# Design review: a minibinder for a Bacteroidota leucine-rich repeat protein

Target, a leucine-rich repeat domain-containing protein from Bacteroidota (possibly one domain of it): MAKISKRTKWRFEKLANSMEAYYHQLDLRSWDEFDDEAFEFIMQKVKGVNMLDLNELDISNASIALLPRLEYVKELRIKGCRMIDNRAIPFIREIRQLEFLHAKGTGITIEGLLQIGPSDKFKEILFSAEEGIDISEKMSALIKAMPFCKFVINGTVY

Starting design, a 63-residue minibinder: MSYENLRILQAMEVKDLLGREVEVIIADDKEGNLYVKYEDGKWANLTIEQYRELMKEYRRRRQ

In silico complex, binder last:
Amino acid sequence: MAKISKRTKWRFEKLANSMEAYYHQLDLRSWDEFDDEAFEFIMQKVKGVNMLDLNELDISNASIALLPRLEYVKELRIKGCRMIDNRAIPFIREIRQLEFLHAKGTGITIEGLLQIGPSDKFKEILFSAEEGIDISEKMSALIKAMPFCKFVINGTVY
Amino acid sequence: MSYENLRILQAMEVKDLLGREVEVIIADDKEGNLYVKYEDGKWANLTIEQYRELMKEYRRRRQ
């Protein structure tokens, strides 16, 4: 476990002390300068979350690496977390009970999602793809690998 | 625009330009878009920066 800085303890100790083991919804995006250290500190007591909203936080792949330890995360929202990319995919694959992934505005690509491999667990994935690039072949492969998943790419449903 | 499926995130009181306390309700949708409603009952778009500023004030007043 990384050492938690004095500044992070001072800023987040009240929140950390109030954390519960289980959440139907946990929304952390209202906090300024909420980084990987803050996330590690805040999530120490948490065992399961139905919907975890981390949109637009200052977190990276290191924070995603913590999530497989939870008993469940059914919906993960990481929209706009620019420091999250395909290196998070091995950890995302291991998140227990994950059905919904909202990853628009991250570095996660079609190629990264293909590395998850065949899966029936995902029901919906939102992500960004590069404009002007023909993605039809890769999308066909992705849909074949995850036939029960609704994909929303750059706001368009496939 | 439909606001029927909004999730309420926070309700708080803030002072308007005349110093009156007004209720503010903050909500989002499934896409993660943020909205605010003042006592006049109309929803308006809210940026993440505005949301964080409102929440900083909310936390400050409770201390």

The site spans a target loop running from R29 to D32, a strand surface bearing Q25, R77 and E124, and the loop residues E56 and K79. The binder lays its helix along the R29 loop, while its strands and the turn at positions 30 and 31 meet the rest. All structures and binding effects described here are computed, not measured.

## Round 1: K30Q, N33E and M55Q

Binder K30 forms a salt bridge with target E124, N33 grazes target K79, and M55 rests on target S30. Together the substitutions are predicted to weaken binding, so the starting design remains the current lead.

Q30 makes a backbone hydrogen bond to target H102, E33 pairs with target K79, and Q55 still meets target S30. The new ion pair may not repay the loss of those with target E124 and, through binder D28, target R29.

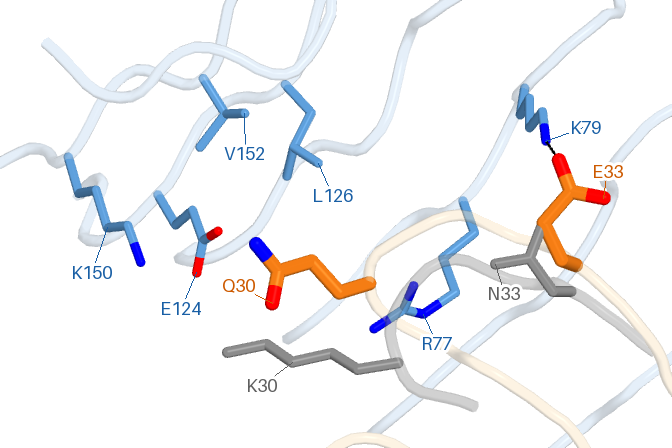
K30Q and N33E near target R77, K79 and E124, with old side chains in gray, new ones in orange and target residues in blue. The close-ups each come from a single predicted structure, whose polar contacts are dashed; the description keeps to bonds found in a majority of the models.

## Round 2: K30R, I48V and R52Y

Alongside the change at K30, this round alters two helix residues. I48 lies against target R29 and E56, while R52 hydrogen-bonds to their backbones and pairs with target D32. Predicted affinity is far lower, and the lead stands.

The variant has no reliable placement on the target. Tyrosine lacks arginine's charge and multiple donors, a plausible cause, though the other substitutions may contribute.

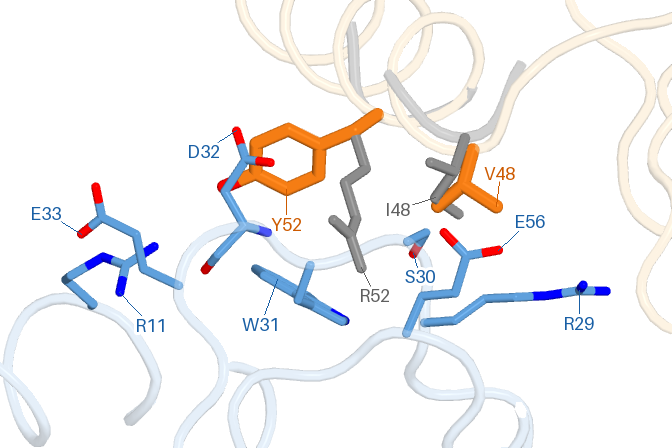
R52Y and I48V laid onto the earlier pose, near target R29, D32 and E56.

## Round 3: L9N, D28E and R59Y

Binder L9 brushes target D27 and R29, and D28 pairs with target R29. On the helix, R59 hydrogen-bonds to target S30 and leans on target W31. This variant is expected to be a much weaker binder and is dropped.

Its pose is too uncertain to reveal which substitution is responsible.

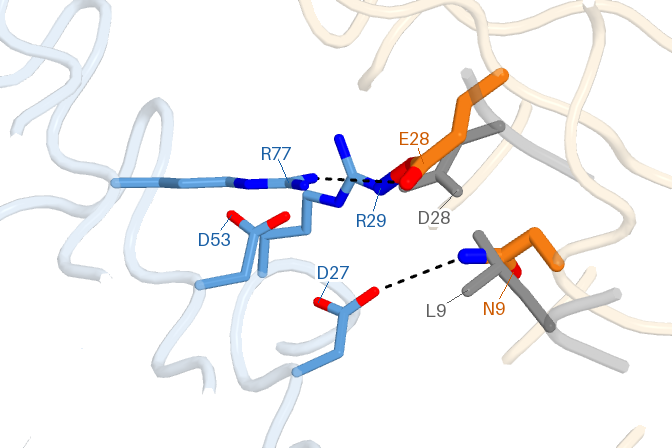
D28E and L9N beside target D27, R29, D53 and R77.

## Round 4: K30H and K56R

Both binder lysines form salt bridges, K30 with target E124 and K56 with target D32. The pair of substitutions is predicted to stabilize the complex, and both are carried forward in a new lead.

H30 hydrogen-bonds to target E124, sits against target F100 and makes a backbone hydrogen bond to target R77. R56 keeps the salt bridge, and binder R7 now reaches target M51. Histidine's ring probably suits a patch that is both aromatic and polar, although its effect is not separated from that of K56R.

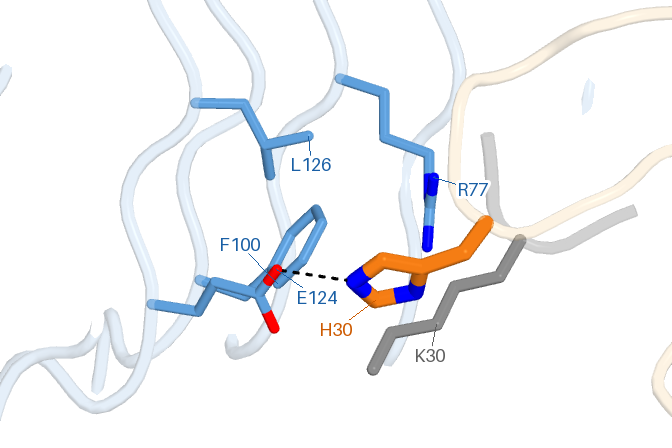
K30H among target R77, F100, E124 and L126.

## Round 5: L9M, E31W and R59E

Binder L9 is in marginal contact with the target, E31 makes a backbone hydrogen bond to target K79, and R59 holds target S30 and W31. The combination is expected to reduce affinity and is not kept.

M9 settles against target R29, but W31 in the binder only skims the surface and E59 has no lasting contact. Binder R7 and Y51 also lose their bonds to target D53 and D27. The added bulk apparently fails to replace these polar interactions.

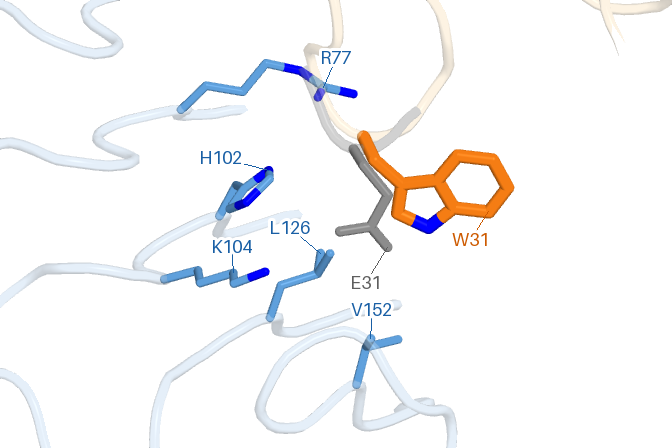
E31W near target R77, H102, K104 and L126.

## Round 6: V24A and E31D

Binder V24 has no persistent target contact, and E31 bonds through its backbone to target K79. Predicted affinity is essentially unchanged, so the current lead stays.

D31 keeps that bond, adds another to target H102, and forms salt bridges with target K79 and K104. These bring no net gain, perhaps because exposed ion pairs compete with water or because V24A offsets them.

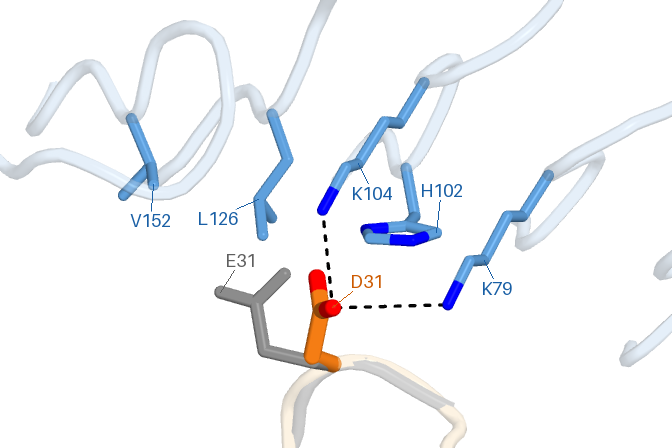
E31D near target K79, H102 and K104.

## Round 7: Q10H, D28F and Y51H

Binder Q10 makes no steady contact. D28 pairs with target R29 but lies near the like-charged target D53, and Y51 hydrogen-bonds to target D27 while touching target R29 and S30. The variant is expected to be a stronger binder and becomes the current lead, with all three substitutions.

H10 and H51 both hydrogen-bond to target D27, and F28 lies against target M51 and R77. Binder R7 switches its salt bridge from target D53 to E75, I8 gains a backbone hydrogen bond to target Q25, and L9 closes on target D27. Replacing a partly repelled acid with a packing ring may help, as may the extra bonding to D27, but the credit is shared.

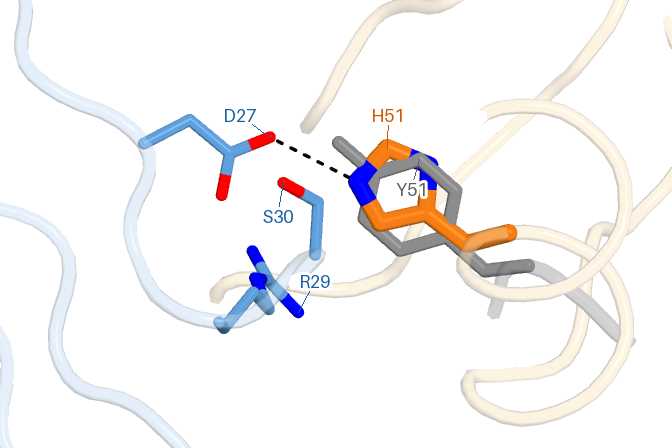
Y51H beside target D27, R29 and S30.

## Round 8: R7N, H30R and R59K

Binder R7 pairs with target E75, H30 engages target R77, F100 and E124, and R59 holds target S30 and W31. Replacing them is predicted to destabilize the complex severely, and the lead is unchanged.

No dependable pose emerges. Three separate anchors change at once, so none can be singled out.

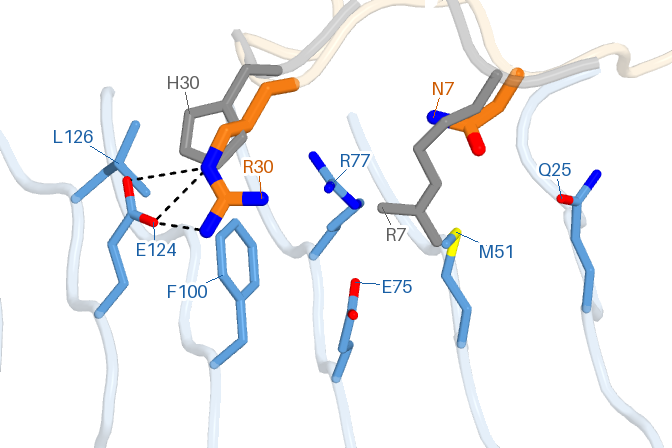
H30R and R7N near target E75, R77, F100 and E124.

## Round 9: R7A, E31Q and I48L

In the lead, R7 pairs with target E75, the E31 backbone bonds to target K79, and I48 covers target R29 and E56. Predicted affinity falls sharply, and the variant is set aside.

The binder adopts a different pose, with A7 disengaged, Q31 grazing target Y72 and K74, and L48 against target M51, K74 and F100. Losing the R7 salt bridge could help unseat it, though the new contacts do not establish the cause.

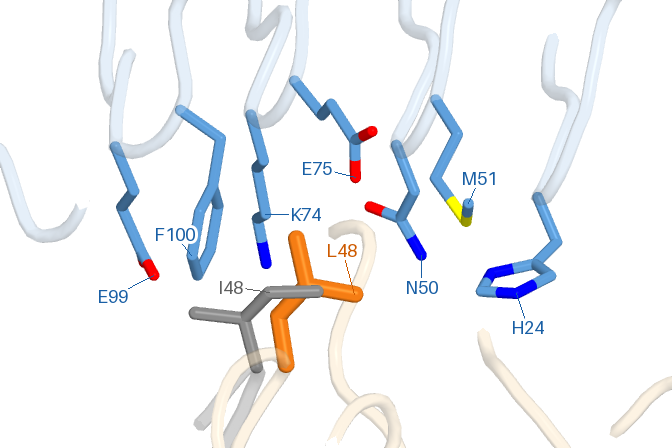
I48L, with the old binder laid onto the new pose, near target M51, K74 and F100.

## Round 10: H10E, R56K and Q63R

Binder H10 bonds to target D27, R56 pairs with target D32, and the terminal Q63 brushes target K14. These substitutions are predicted to weaken binding greatly and are discarded.

The pose changes, and none of the new side chains holds a steady contact. Glutamate at position 10 would face the acidic D27 in the original pose, making repulsion a likely factor. Lysine at 56 forms a salt bridge in the starting design, so it is a less obvious suspect.

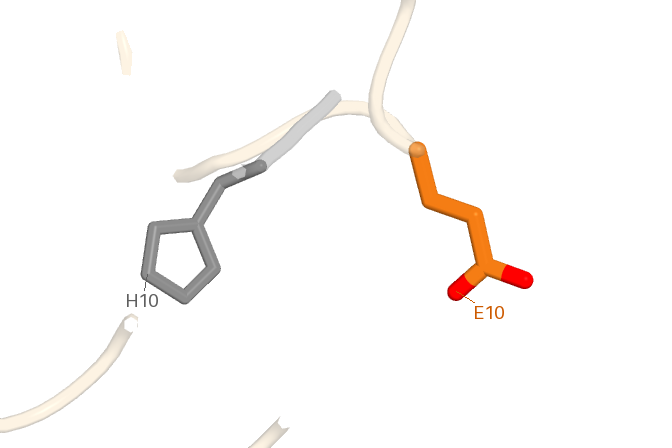
H10E, with the old binder laid onto the new pose and no target residue close enough to draw.

## Round 11: D29W and R52Y

Binder D29 only just reaches target R77. R52 hydrogen-bonds to the backbones of target R29, W31 and E56. The pair is expected to reduce affinity drastically, leaving the lead in place.

As with R52Y in round 2, the binder cannot be placed with confidence. The repetition suggests that arginine's backbone bonds matter, although a bulky tryptophan at binder position 29 could also disrupt the fit.

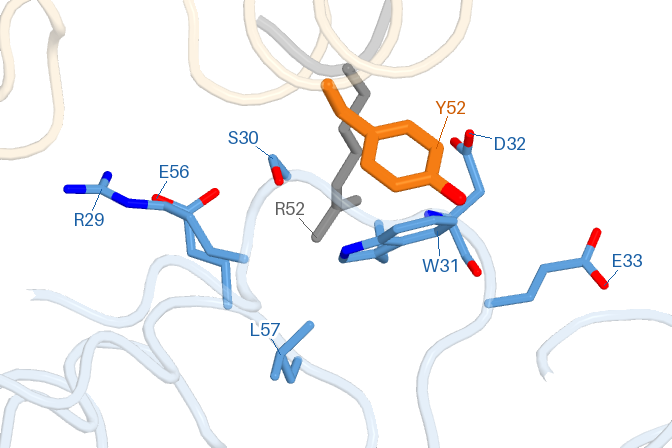
R52Y laid onto the earlier pose, near target R29, W31, D32 and E56.

## Round 12: M55A and R59G

One helical turn apart, binder M55 and R59 both contact target S30, and R59 also rests on target W31. Predicted affinity is much lower, and neither substitution is kept.

A55 scarcely reaches S30, G59 makes no stable contact, and binder H10 and H51 both lose their bonds to target D27. The long side chains probably help seat the wider interface, and glycine may also loosen the helix.

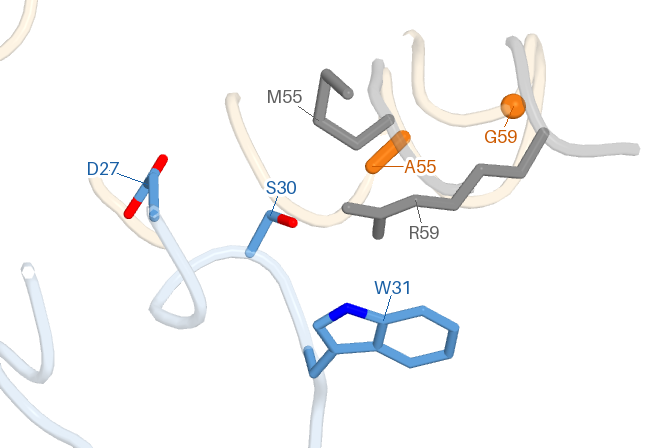
R59G and M55A near target D27, S30 and W31.

## Round 13: L9K, H30I and Q63W

Binder L9 lies against target D27, H30 bonds to target E124 beside F100, and Q63 lightly touches target K14. The result is expected to be a weaker binder, so the lead holds.

K9 gains salt bridges with target D27 and D53, and W63 nestles against target K14, L15 and W31. I30 still meets target F100 but cannot hydrogen-bond to E124, and binder H51 loses its bond to target D27. These losses seem to outweigh the additions.

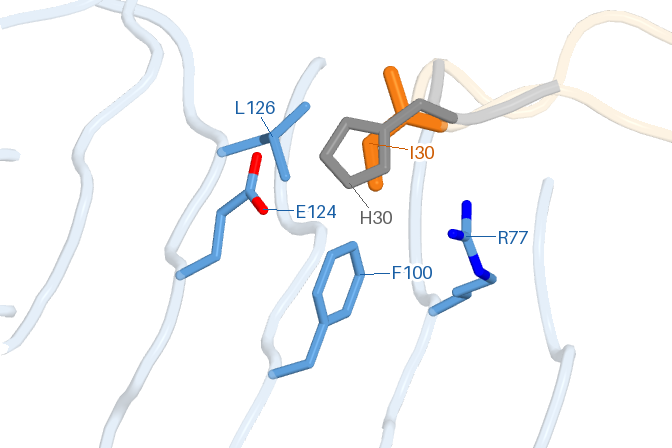
H30I among target R77, F100, E124 and L126.

## Round 14: D29S, E31Q and R52M

Binder D29 skims target R77, E31 bonds to target K79, and R52 ties together the backbones of target R29, W31 and E56. A large drop in affinity is predicted, and the variant goes no further.

Its placement is unresolved. Methionine offers length without arginine's donors, which fits a need for hydrogen bonding at position 52, but E31Q is also a candidate.

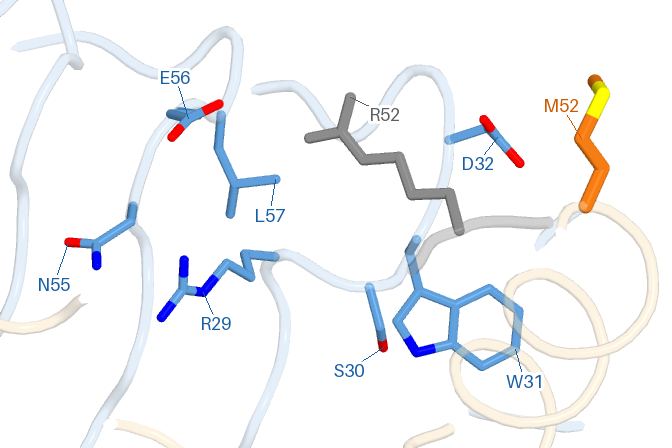
R52M laid onto the earlier pose, near target R29, W31, D32 and E56.

## Round 15: F28I and E31Q

Binder F28 rests against target M51 and R77, and the E31 backbone bonds to target K79. The two substitutions are predicted to destabilize the complex substantially and are not adopted.

I28 makes only glancing contacts, while Q31 keeps the backbone bond. This suggests that a flat ring fits position 28 better than a branched side chain. However, every variant containing E31Q fares badly, so the lost charge may matter too.

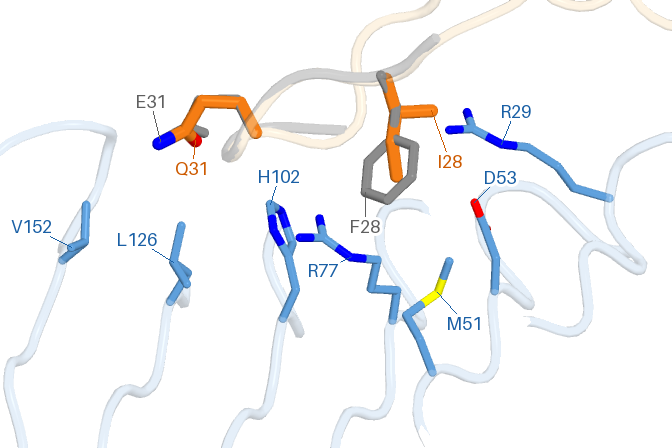
E31Q and F28I near target M51, R77 and H102.

## Round 16: N33Y, R59W and Q63E

Binder N33 and Q63 lightly touch target K79 and K14, respectively, while R59 bonds to target S30 and lies on target W31. The set is predicted to weaken binding, and the current lead is retained.

Y33 remains peripheral, E63 meets target K14, and W59 contacts target L15 and W31. The hydrogen bonds to target S30 disappear, as does the contact of binder I48 with target E56. Aromatic packing seems not to make up for them.

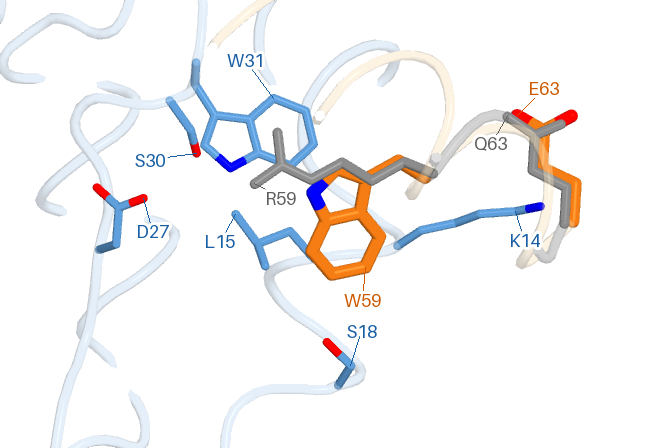
R59W and Q63E near target K14, L15, S30 and W31.

## The final design

The best design is the lead from round 7, carrying Q10H, D28F, K30H, Y51H and K56R. Its modelled interface is confident, and its predicted affinity is higher than that of the starting design.

Final sequence: MSYENLRILHAMEVKDLLGREVEVIIAFDHEGNLYVKYEDGKWANLTIEQHRELMREYRRRRQ

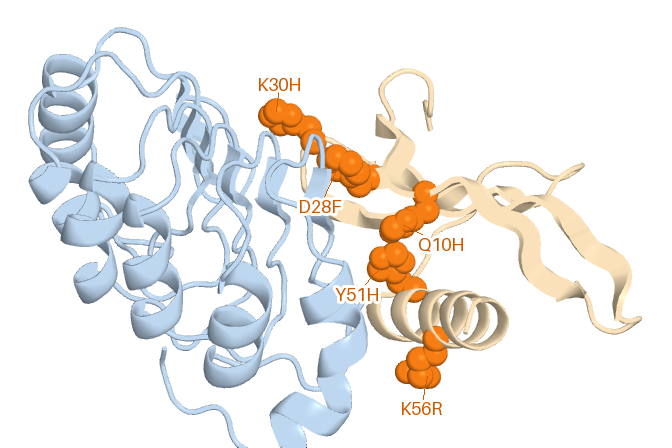
The final complex, with the target in pale blue, the binder in pale orange and side chains that differ from the start as orange spheres.

## What this target wants

The predictions favor a binder helix that grips the target's R29 to D32 loop with long, hydrogen-bonding side chains. Binder R52 bonds to the target backbone, R59 holds target S30 and W31, and a positive residue at 56 pairs with target D32, while L34, I48 and M55 supply packing. Every variant replacing R52 or R59 has lower predicted affinity, though always alongside other substitutions.

On the target's strands, the predictions favor rings and well-placed donors: histidines at binder positions 10 and 51 for target D27, phenylalanine at 28 for target M51 and R77, and histidine at 30 for target F100 and E124. Binder R7 pairs with target E75, and either acid appears acceptable at binder position 31, near target K79.

They disfavor an acid facing target D27, truncation of binder M55 and R59 together, and trading hydrogen-bond donors for nonpolar bulk. New salt bridges or packing at the rim bring no predicted gain in the combinations tried, so the central contacts come first.